Redesigning a minibinder against a HesB-like protein

Target, the HesB-like protein of Ligilactobacillus equi: MTLEVMPDAALWFKKEFGFTNGGNIRIYPKIYGGIPTIFPNYYLGIKSQPVTEDGVVVETAVGVSFQILENDTWILNDFDLRLELENNDIKYHFIPHEGVSLDAVSGASAH

Starting binder and first baseline: HRFHRNAFKYFLSLLKDDPEGAERFRAAEEELMRRMEAAEAREPEPEDNSEELQIMLEFYDEMAAEFPDHADEFRAWKAELKRNFGL

In silico complex, binder last:
């Protein structure tokens, strides 16, 4: 169960949200609207909110943290999530844990 | 506008030899999108996913009835949705 935010992606979020002294980005599942995923039942949502002691929190070198709340950590049960900056856009990579098949997770053929 | 793409692509692939079924599913997906957009217009940043969740649950029930030969897939997706969002 791992959330990873590459340094250039963290800097992008810092600049995009205008954080000057810290900041926290919550990543959460949405039913509709947001960033599409490889999964049938949710998109990803992104919003700024105060960090809490809940779930998964990743601190970054630019002073911005990224958080998935405990009730949302199921998105990492079989996948790591890695945020990368690519071509001036953030890419959200779901990386299956060893032995995990996309078919086994969603009931749908991956790909 | 983006929507649940991978599972719907998978289901459409099961209908590759049934173009009328595929068209019915695409129309149902368009109606689902309209219902979701209306819900978003009423409450753009909902406190919970209650309305959108109900719309998805109803959609899966409707699709299980519309495509009885594939009802097990829709029931499994419905069950997964409920587990993921704590129902």
């Amino acid at each position: 169960m791992t959330l990873e935010v590459m340094p250039d992606a963290a800097l992008w979020f810092k600049k995009e949200f205008g954080f000057t002294n810290g900041g926290n980005i919550r990543i959460y599942p949405k039913i509709y609207g947001g960033i599409p995923t490889i999964f049938p039942n949710y998109y990803l949502g992104i919003k700024s909110q105060p960090v809490t002691e809940d779930g998964v929190v990743v601190e970054t070198a630019v002073g911005v943290s990224f958080q998935i709340l405990e009730n949302d950590t199921w998105i990492l049960n079989d996948f790591d999530l890695r945020l990368e900056l690519e071509n001036n856009d953030i890419k959200y990579h779901f990386i299956p844990h060893e032995g995990v098949s996309l078919d086994a997770v969603s009931g749908a053929s991956a790909h | 506008h983006r929507f649940h793409r991978n599972a719907f692509k998978y289901f459409l692939s099961l209908l590759k030899d049934d173009p009328e079924g595929a068209e019915r599913f695409r129309a149902a997906e368009e109606e689902l999108m309209r219902r979701m957009e209306a819900a978003e217009a009423r409450e753009p940043e909902p406190e919970d996913n209650s309305e959108e969740l109900q719309i998805m649950l109803e959609f899966y029930d409707e699709m299980a009835a519309e495509f009885p030969d594939h009802a097990d897939e829709f029931r499994a997706w419905k069950a997964e949705l409920k587990r993921n969002f704590g129902l």

Every structure and binding outcome described here comes from computation rather than experiment.

1. The mutant E52D/Y60K scored far below the baseline. In helix 3 of the binder, E52 had rested against target I31, while Y60 both touched and hydrogen-bonded to target N41. With a shorter acid and a flexible lysine in their places, the binder could not be placed reliably. Either change could have been responsible.

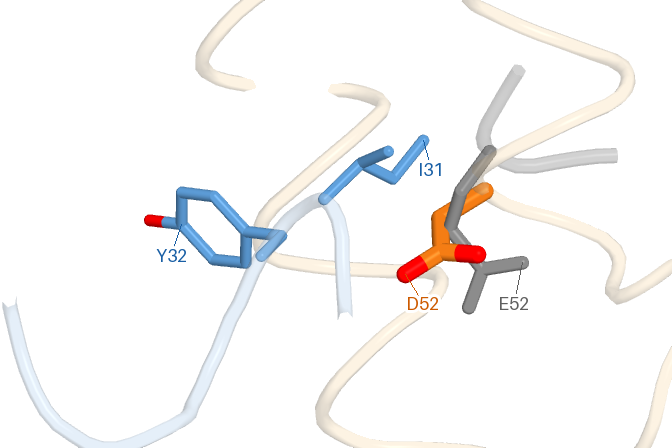
E52D is shown near target I31 and Y32, with the old side chain gray, the new one orange and target residues blue. In every panel, a dashed line is a polar contact in that particular model; the text goes by what most predictions agree on, which may be fewer bonds.

2. Predicted binding was weaker for H1V/F3Y. In the binder's N-terminal loop, H1 had no consistent partner, but F3 lay against target Y32 and Y43, and its backbone hydrogen-bonded to the latter. An added hydroxyl may fit poorly among these rings, although the paired changes and an uncertain model left this unresolved.

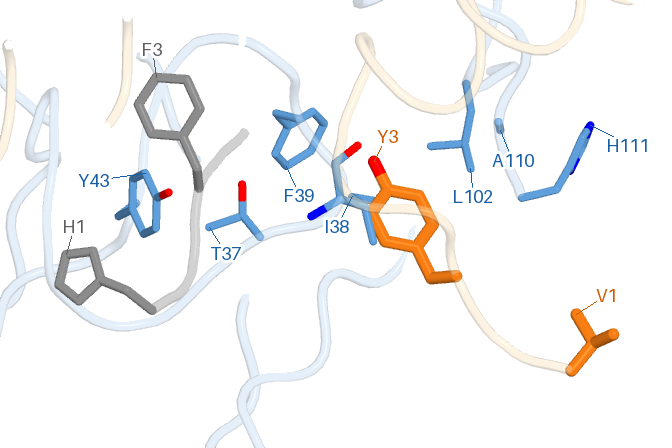
H1V/F3Y is overlaid on the baseline pose, with target residues including I38, F39 and Y43.

3. Y10F/E80Q had a negative predicted effect. In binder helix 1, F10 met target A108, where tyrosine had made no lasting contact. In helix 4, E80 had grazed target N41, and Q80 also brushed target V105 and S106. These added contacts did not explain the decline.

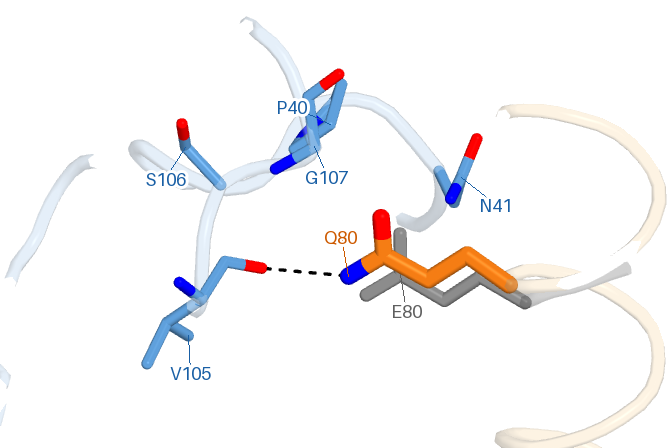
E80Q appears beside target N41, V105 and S106.

4. With H4W/Y10F, computed binding went down. Binder H4, in the N-terminal loop, had only skimmed target Y43, and Y10 had no regular partner. The bulky indole may have been hard to accommodate, but the mutant gave no dependable complex in which to check this.

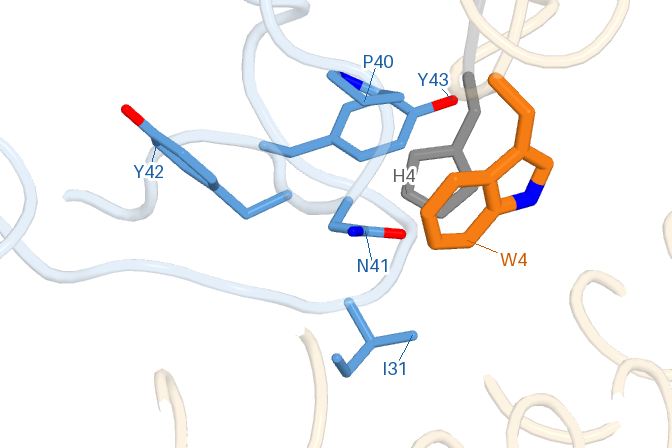
H4W is drawn with target N41, Y42 and Y43.

5. N6M/E37W scored below the baseline. In binder helix 1, N6 had hydrogen-bonded to the backbone of target I38; methionine, which lacks the amide, merely leaned on that residue. In helix 2, E37 had lain against target Y32, which tryptophan hardly reached. Either loss may have outweighed a new contact between binder R5 and target N41.

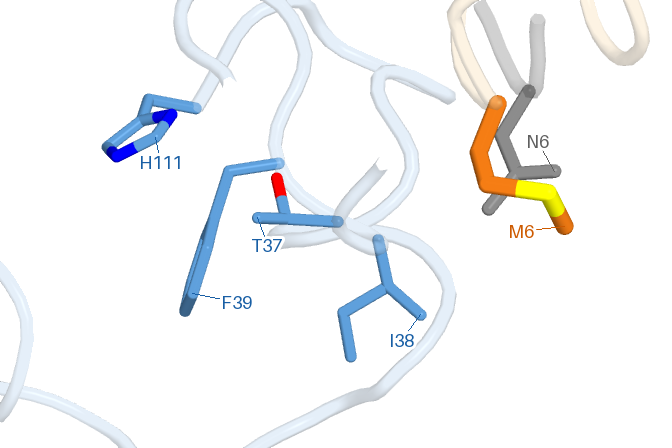
N6M is shown alongside target T37, I38 and F39.

6. The predicted effect of Y10F/Y60F was negative. Each change removed a hydroxyl, and the binder's position became uncertain. Phenylalanine could not supply a side-chain hydrogen bond to target N41, the partner of binder Y60. This was a plausible cause, though Y60F was not tested alone.

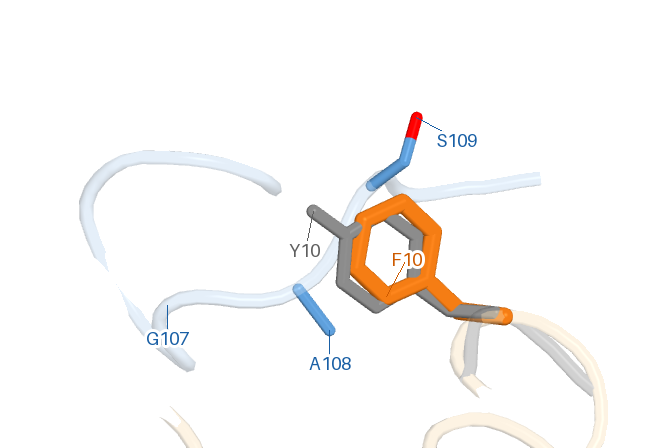
Y10F is superimposed on the baseline pose near target G107, A108 and S109.

7. E80M gave weaker predicted binding. Like glutamine in mutant 3, methionine made only glancing contact with target N41, V105 and S106. Both replacements removed a negative charge, suggesting that the binder's carboxylate was useful, although its faint contact did not reveal why.

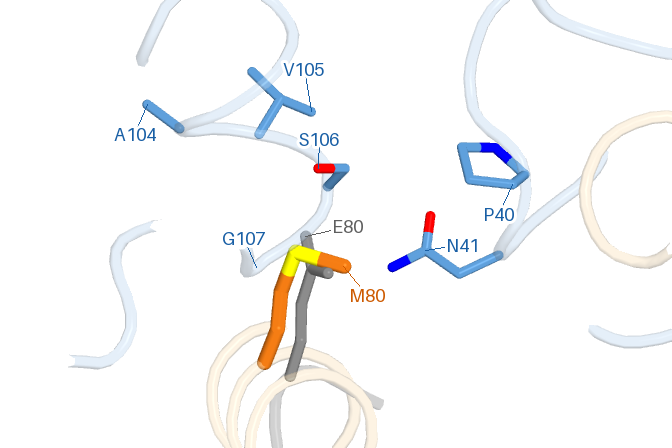
E80M appears with target N41, V105, S106 and their neighbours.

8. Computed binding fell with L81A. The leucine in binder helix 4 had pressed against target N41, whereas alanine kept no stable contact. The binder shifted: M56 reached target I31 and F85 reached target K30, but F3 no longer rested on target Y43 and Y60 lost its hydrogen bond to target N41. Bulk at position 81 probably helped seat the wider interface.

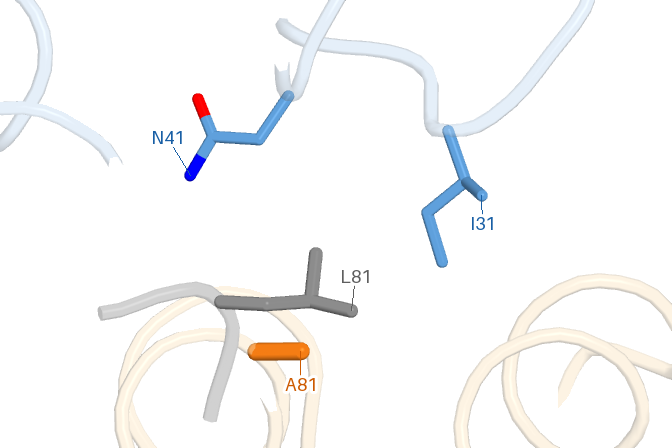
L81A is shown with target I31 and N41.

9. Predicted binding was much weaker for E80Y/N84W. In binder helix 4, N84 had lain against target W74 and hydrogen-bonded to it through its own backbone, while E80 grazed target N41. Two large aromatics may have crowded this edge, but no trustworthy arrangement emerged to confirm it.

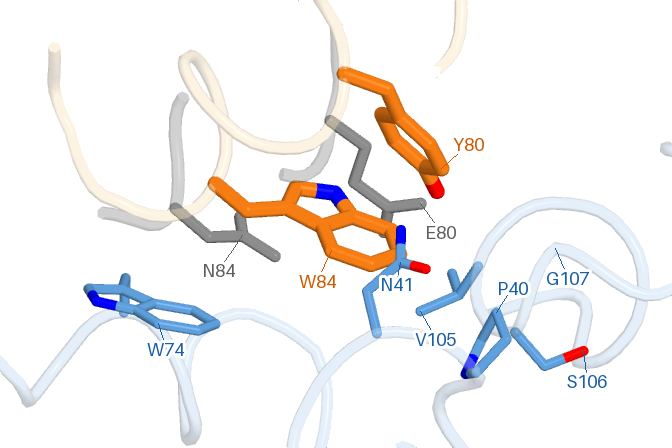
E80Y/N84W is drawn near target N41, W74 and S106.

10. The single change N6D scored below the baseline. The complex could no longer be modelled with confidence. Asparagine can donate a hydrogen bond to a backbone carbonyl, whereas the similarly sized aspartate cannot, so the binder may have lost its link to target I38.

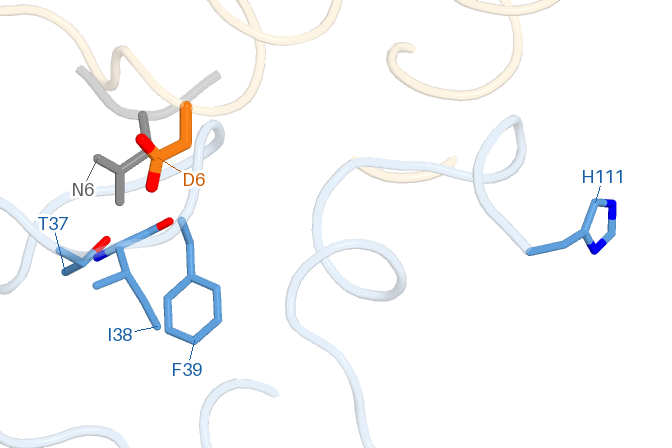
N6D appears next to target T37, I38 and F39.

11. F85K left computed binding about the same and was not kept. In binder helix 4, F85 had nestled among target P29, I31, Y42 and W74; lysine retained only target I31. Binder F3 stopped packing against target Y43, and binder N84 lost its bond to target W74. New hydrogen bonds from binder R5 and A7 to the target backbone at N41 and P40, with binder M56 meeting target I31, may have compensated.

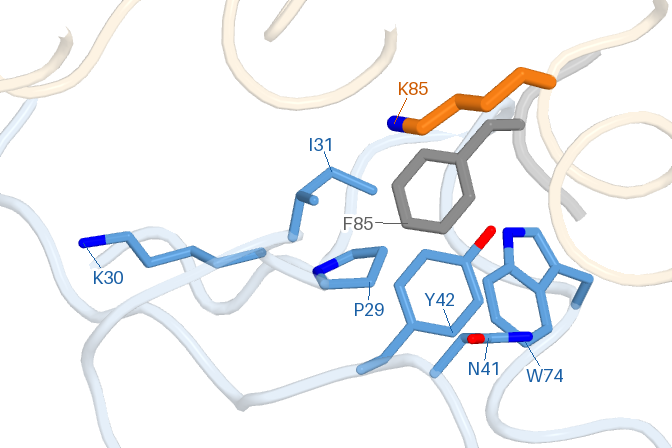
F85K is shown among target P29, I31, Y42 and W74.

12. E37F/N84M had a strongly negative predicted effect. Binder E37 and N84 had contacted target Y32 and W74, respectively, and their hydrophobic replacements yielded no reliable placement. As in mutants 5 and 9, greasier side chains opposite these rings brought no benefit, though the individual changes could not be judged separately.

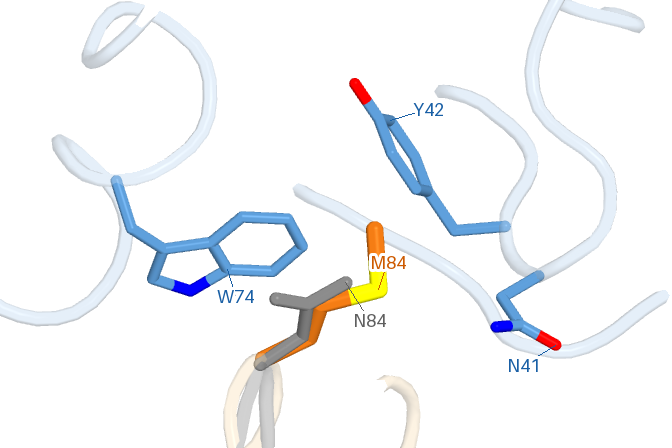
N84M is drawn with target N41, Y42 and W74.

13. R2P/N6D weakened predicted binding. R2, in the binder's N-terminal loop, had no persistent contact, and the mutant's orientation was uncertain. Since N6D alone had been unfavourable, it could account for the result without any cost from the rigid proline.

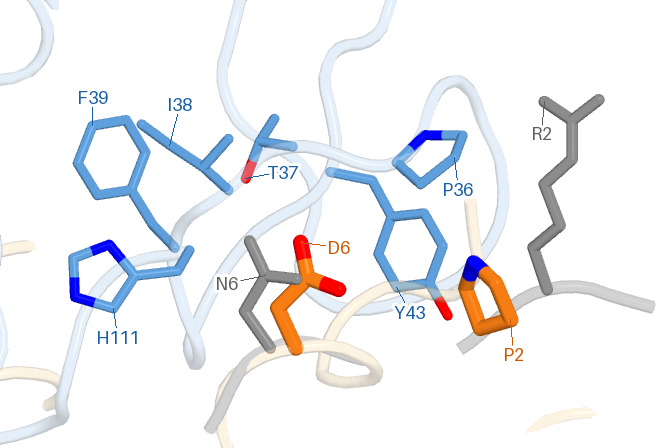
R2P/N6D is overlaid on the baseline pose beside target T37, I38, F39 and Y43.

14. E43Q scored above the baseline and was carried forward. Neither side chain at this binder loop position held a contact with the target. Nearby, however, the backbone of binder P46 gained a hydrogen bond to target K30, binder E47 met target Y28, and binder M36 met target I31. Binder F3 ceased packing against target Y32 and Y43. Removing the charge presumably acted indirectly, perhaps by letting the loop settle differently.

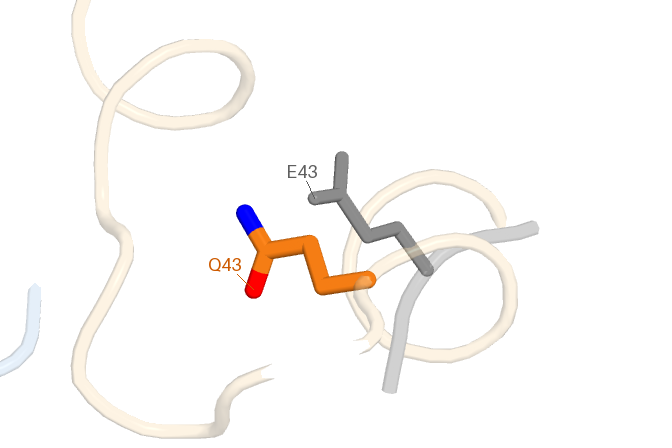
E43Q is shown with no target residue near enough to draw.

15. Computed binding dropped sharply with E47S/W77H. Binder loop residue E47 had contacted target Y28 and formed a salt bridge with target K47; serine only brushed target Y28 and K30. In binder helix 4, the backbone hydrogen bond from W77 to target N41 gave way to a faint touch. The binder shifted, losing the P46 bond to target K30 and the L81 contact with target N41. Either smaller side chain might have unseated it.

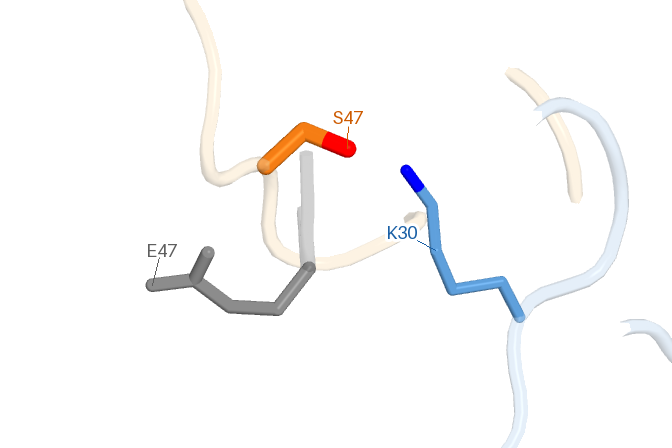
E47S appears near target K30, with the baseline binder overlaid on the mutant's pose.

16. Predicted binding was stronger for M33E/E37R, which joined E43Q in the baseline. Both positions in binder helix 2 stayed against target Y32, and E33 added a hydrogen bond to it. A carboxylate suits a tyrosine hydroxyl, and arginine can lie along an aromatic ring, so either change or both may have helped.

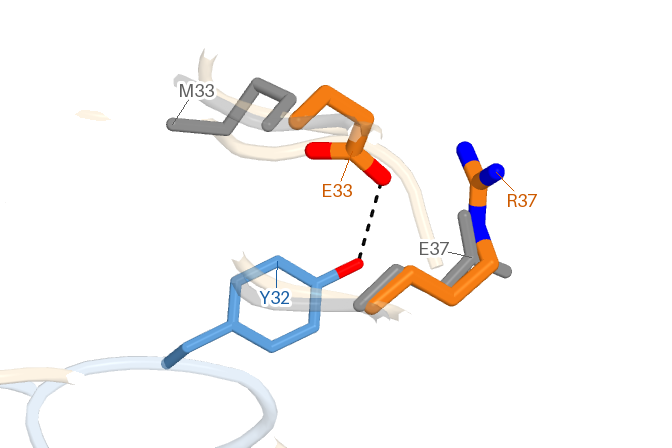
M33E/E37R is drawn beside target Y32.

17. E47S/N49D scored about level with the baseline and was set aside. Binder S47 still touched target Y28 but lost target R26 and the salt bridge to target K47. In binder helix 3, D49 kept the hydrogen bond to the backbone of target I31, but not that to target P29. Binder N6 regained its bond to target I38 and binder L53 its contact with target I31, possibly offsetting the losses.

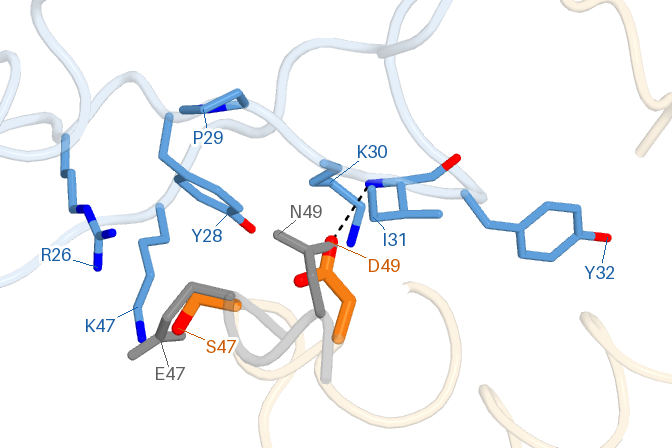
E47S/N49D is shown with target R26, Y28, P29, I31 and K47.

18. N49D/L81I raised computed binding greatly, and both changes were kept. Where binder L81 had contacted only target N41, the β-branched isoleucine also reached target I31 and Y42. Binder D49 held target K30 and I31 but gave up the bond to target P29. The binder shifted, shedding some contacts while N6 gained hydrogen bonds to the target backbone at I38, F39 and P40. A better fit at position 81 was a plausible cause, but neither change was tested alone.

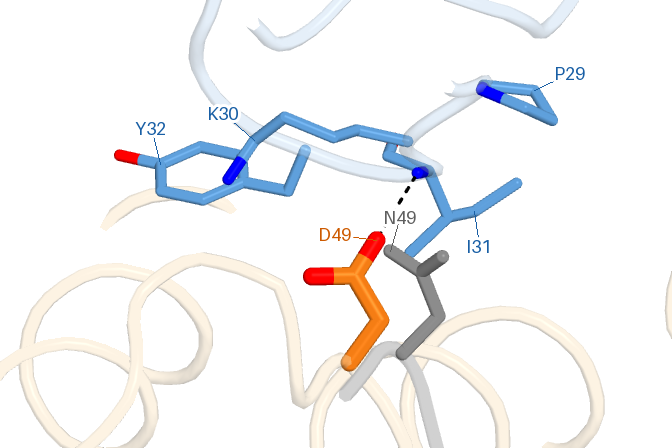
N49D appears beside target P29, K30, I31 and Y32.

The best design, M33E/E37R/E43Q/N49D/L81I, scored far above the start and had a confidently predicted interface: HRFHRNAFKYFLSLLKDDPEGAERFRAAEEELERRMRAAEARQPEPEDDSEELQIMLEFYDEMAAEFPDHADEFRAWKAEIKRNFGL

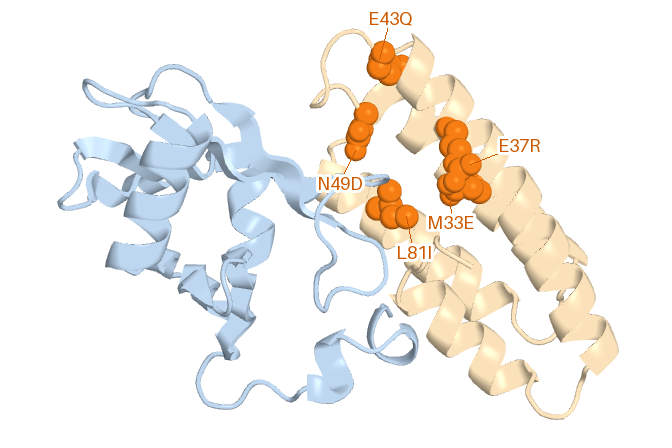
The final complex is shown with the target pale blue, the binder pale orange and the side chains that differ from the start as orange spheres.

The predictions favour a binder that combines close packing with hydrogen bonds to this target's loops. Target I31 takes aliphatic side chains at binder positions 53, 56 and 81, while its backbone bonds to binder D49. The target backbone from T37 to P40 suits asparagine at binder position 6, and target N41 suits tyrosine at position 60. Target Y32 is well served by binder E33, introduced together with R37. Around target Y42 and W74, the favoured binder residues are the polar E80 and N84 and the aromatic F85, although lysine was tolerated at 85. In the binder's central loop, neutral Q43 appears to help indirectly, while E45 and E47 pair with target K47.

The predictions argue against aspartate at binder position 6, methionine at 80 and alanine at 81. Less certainly, because the changes came in pairs, they also discourage replacing binder Y60 or putting large hydrophobic side chains at positions 37 and 84.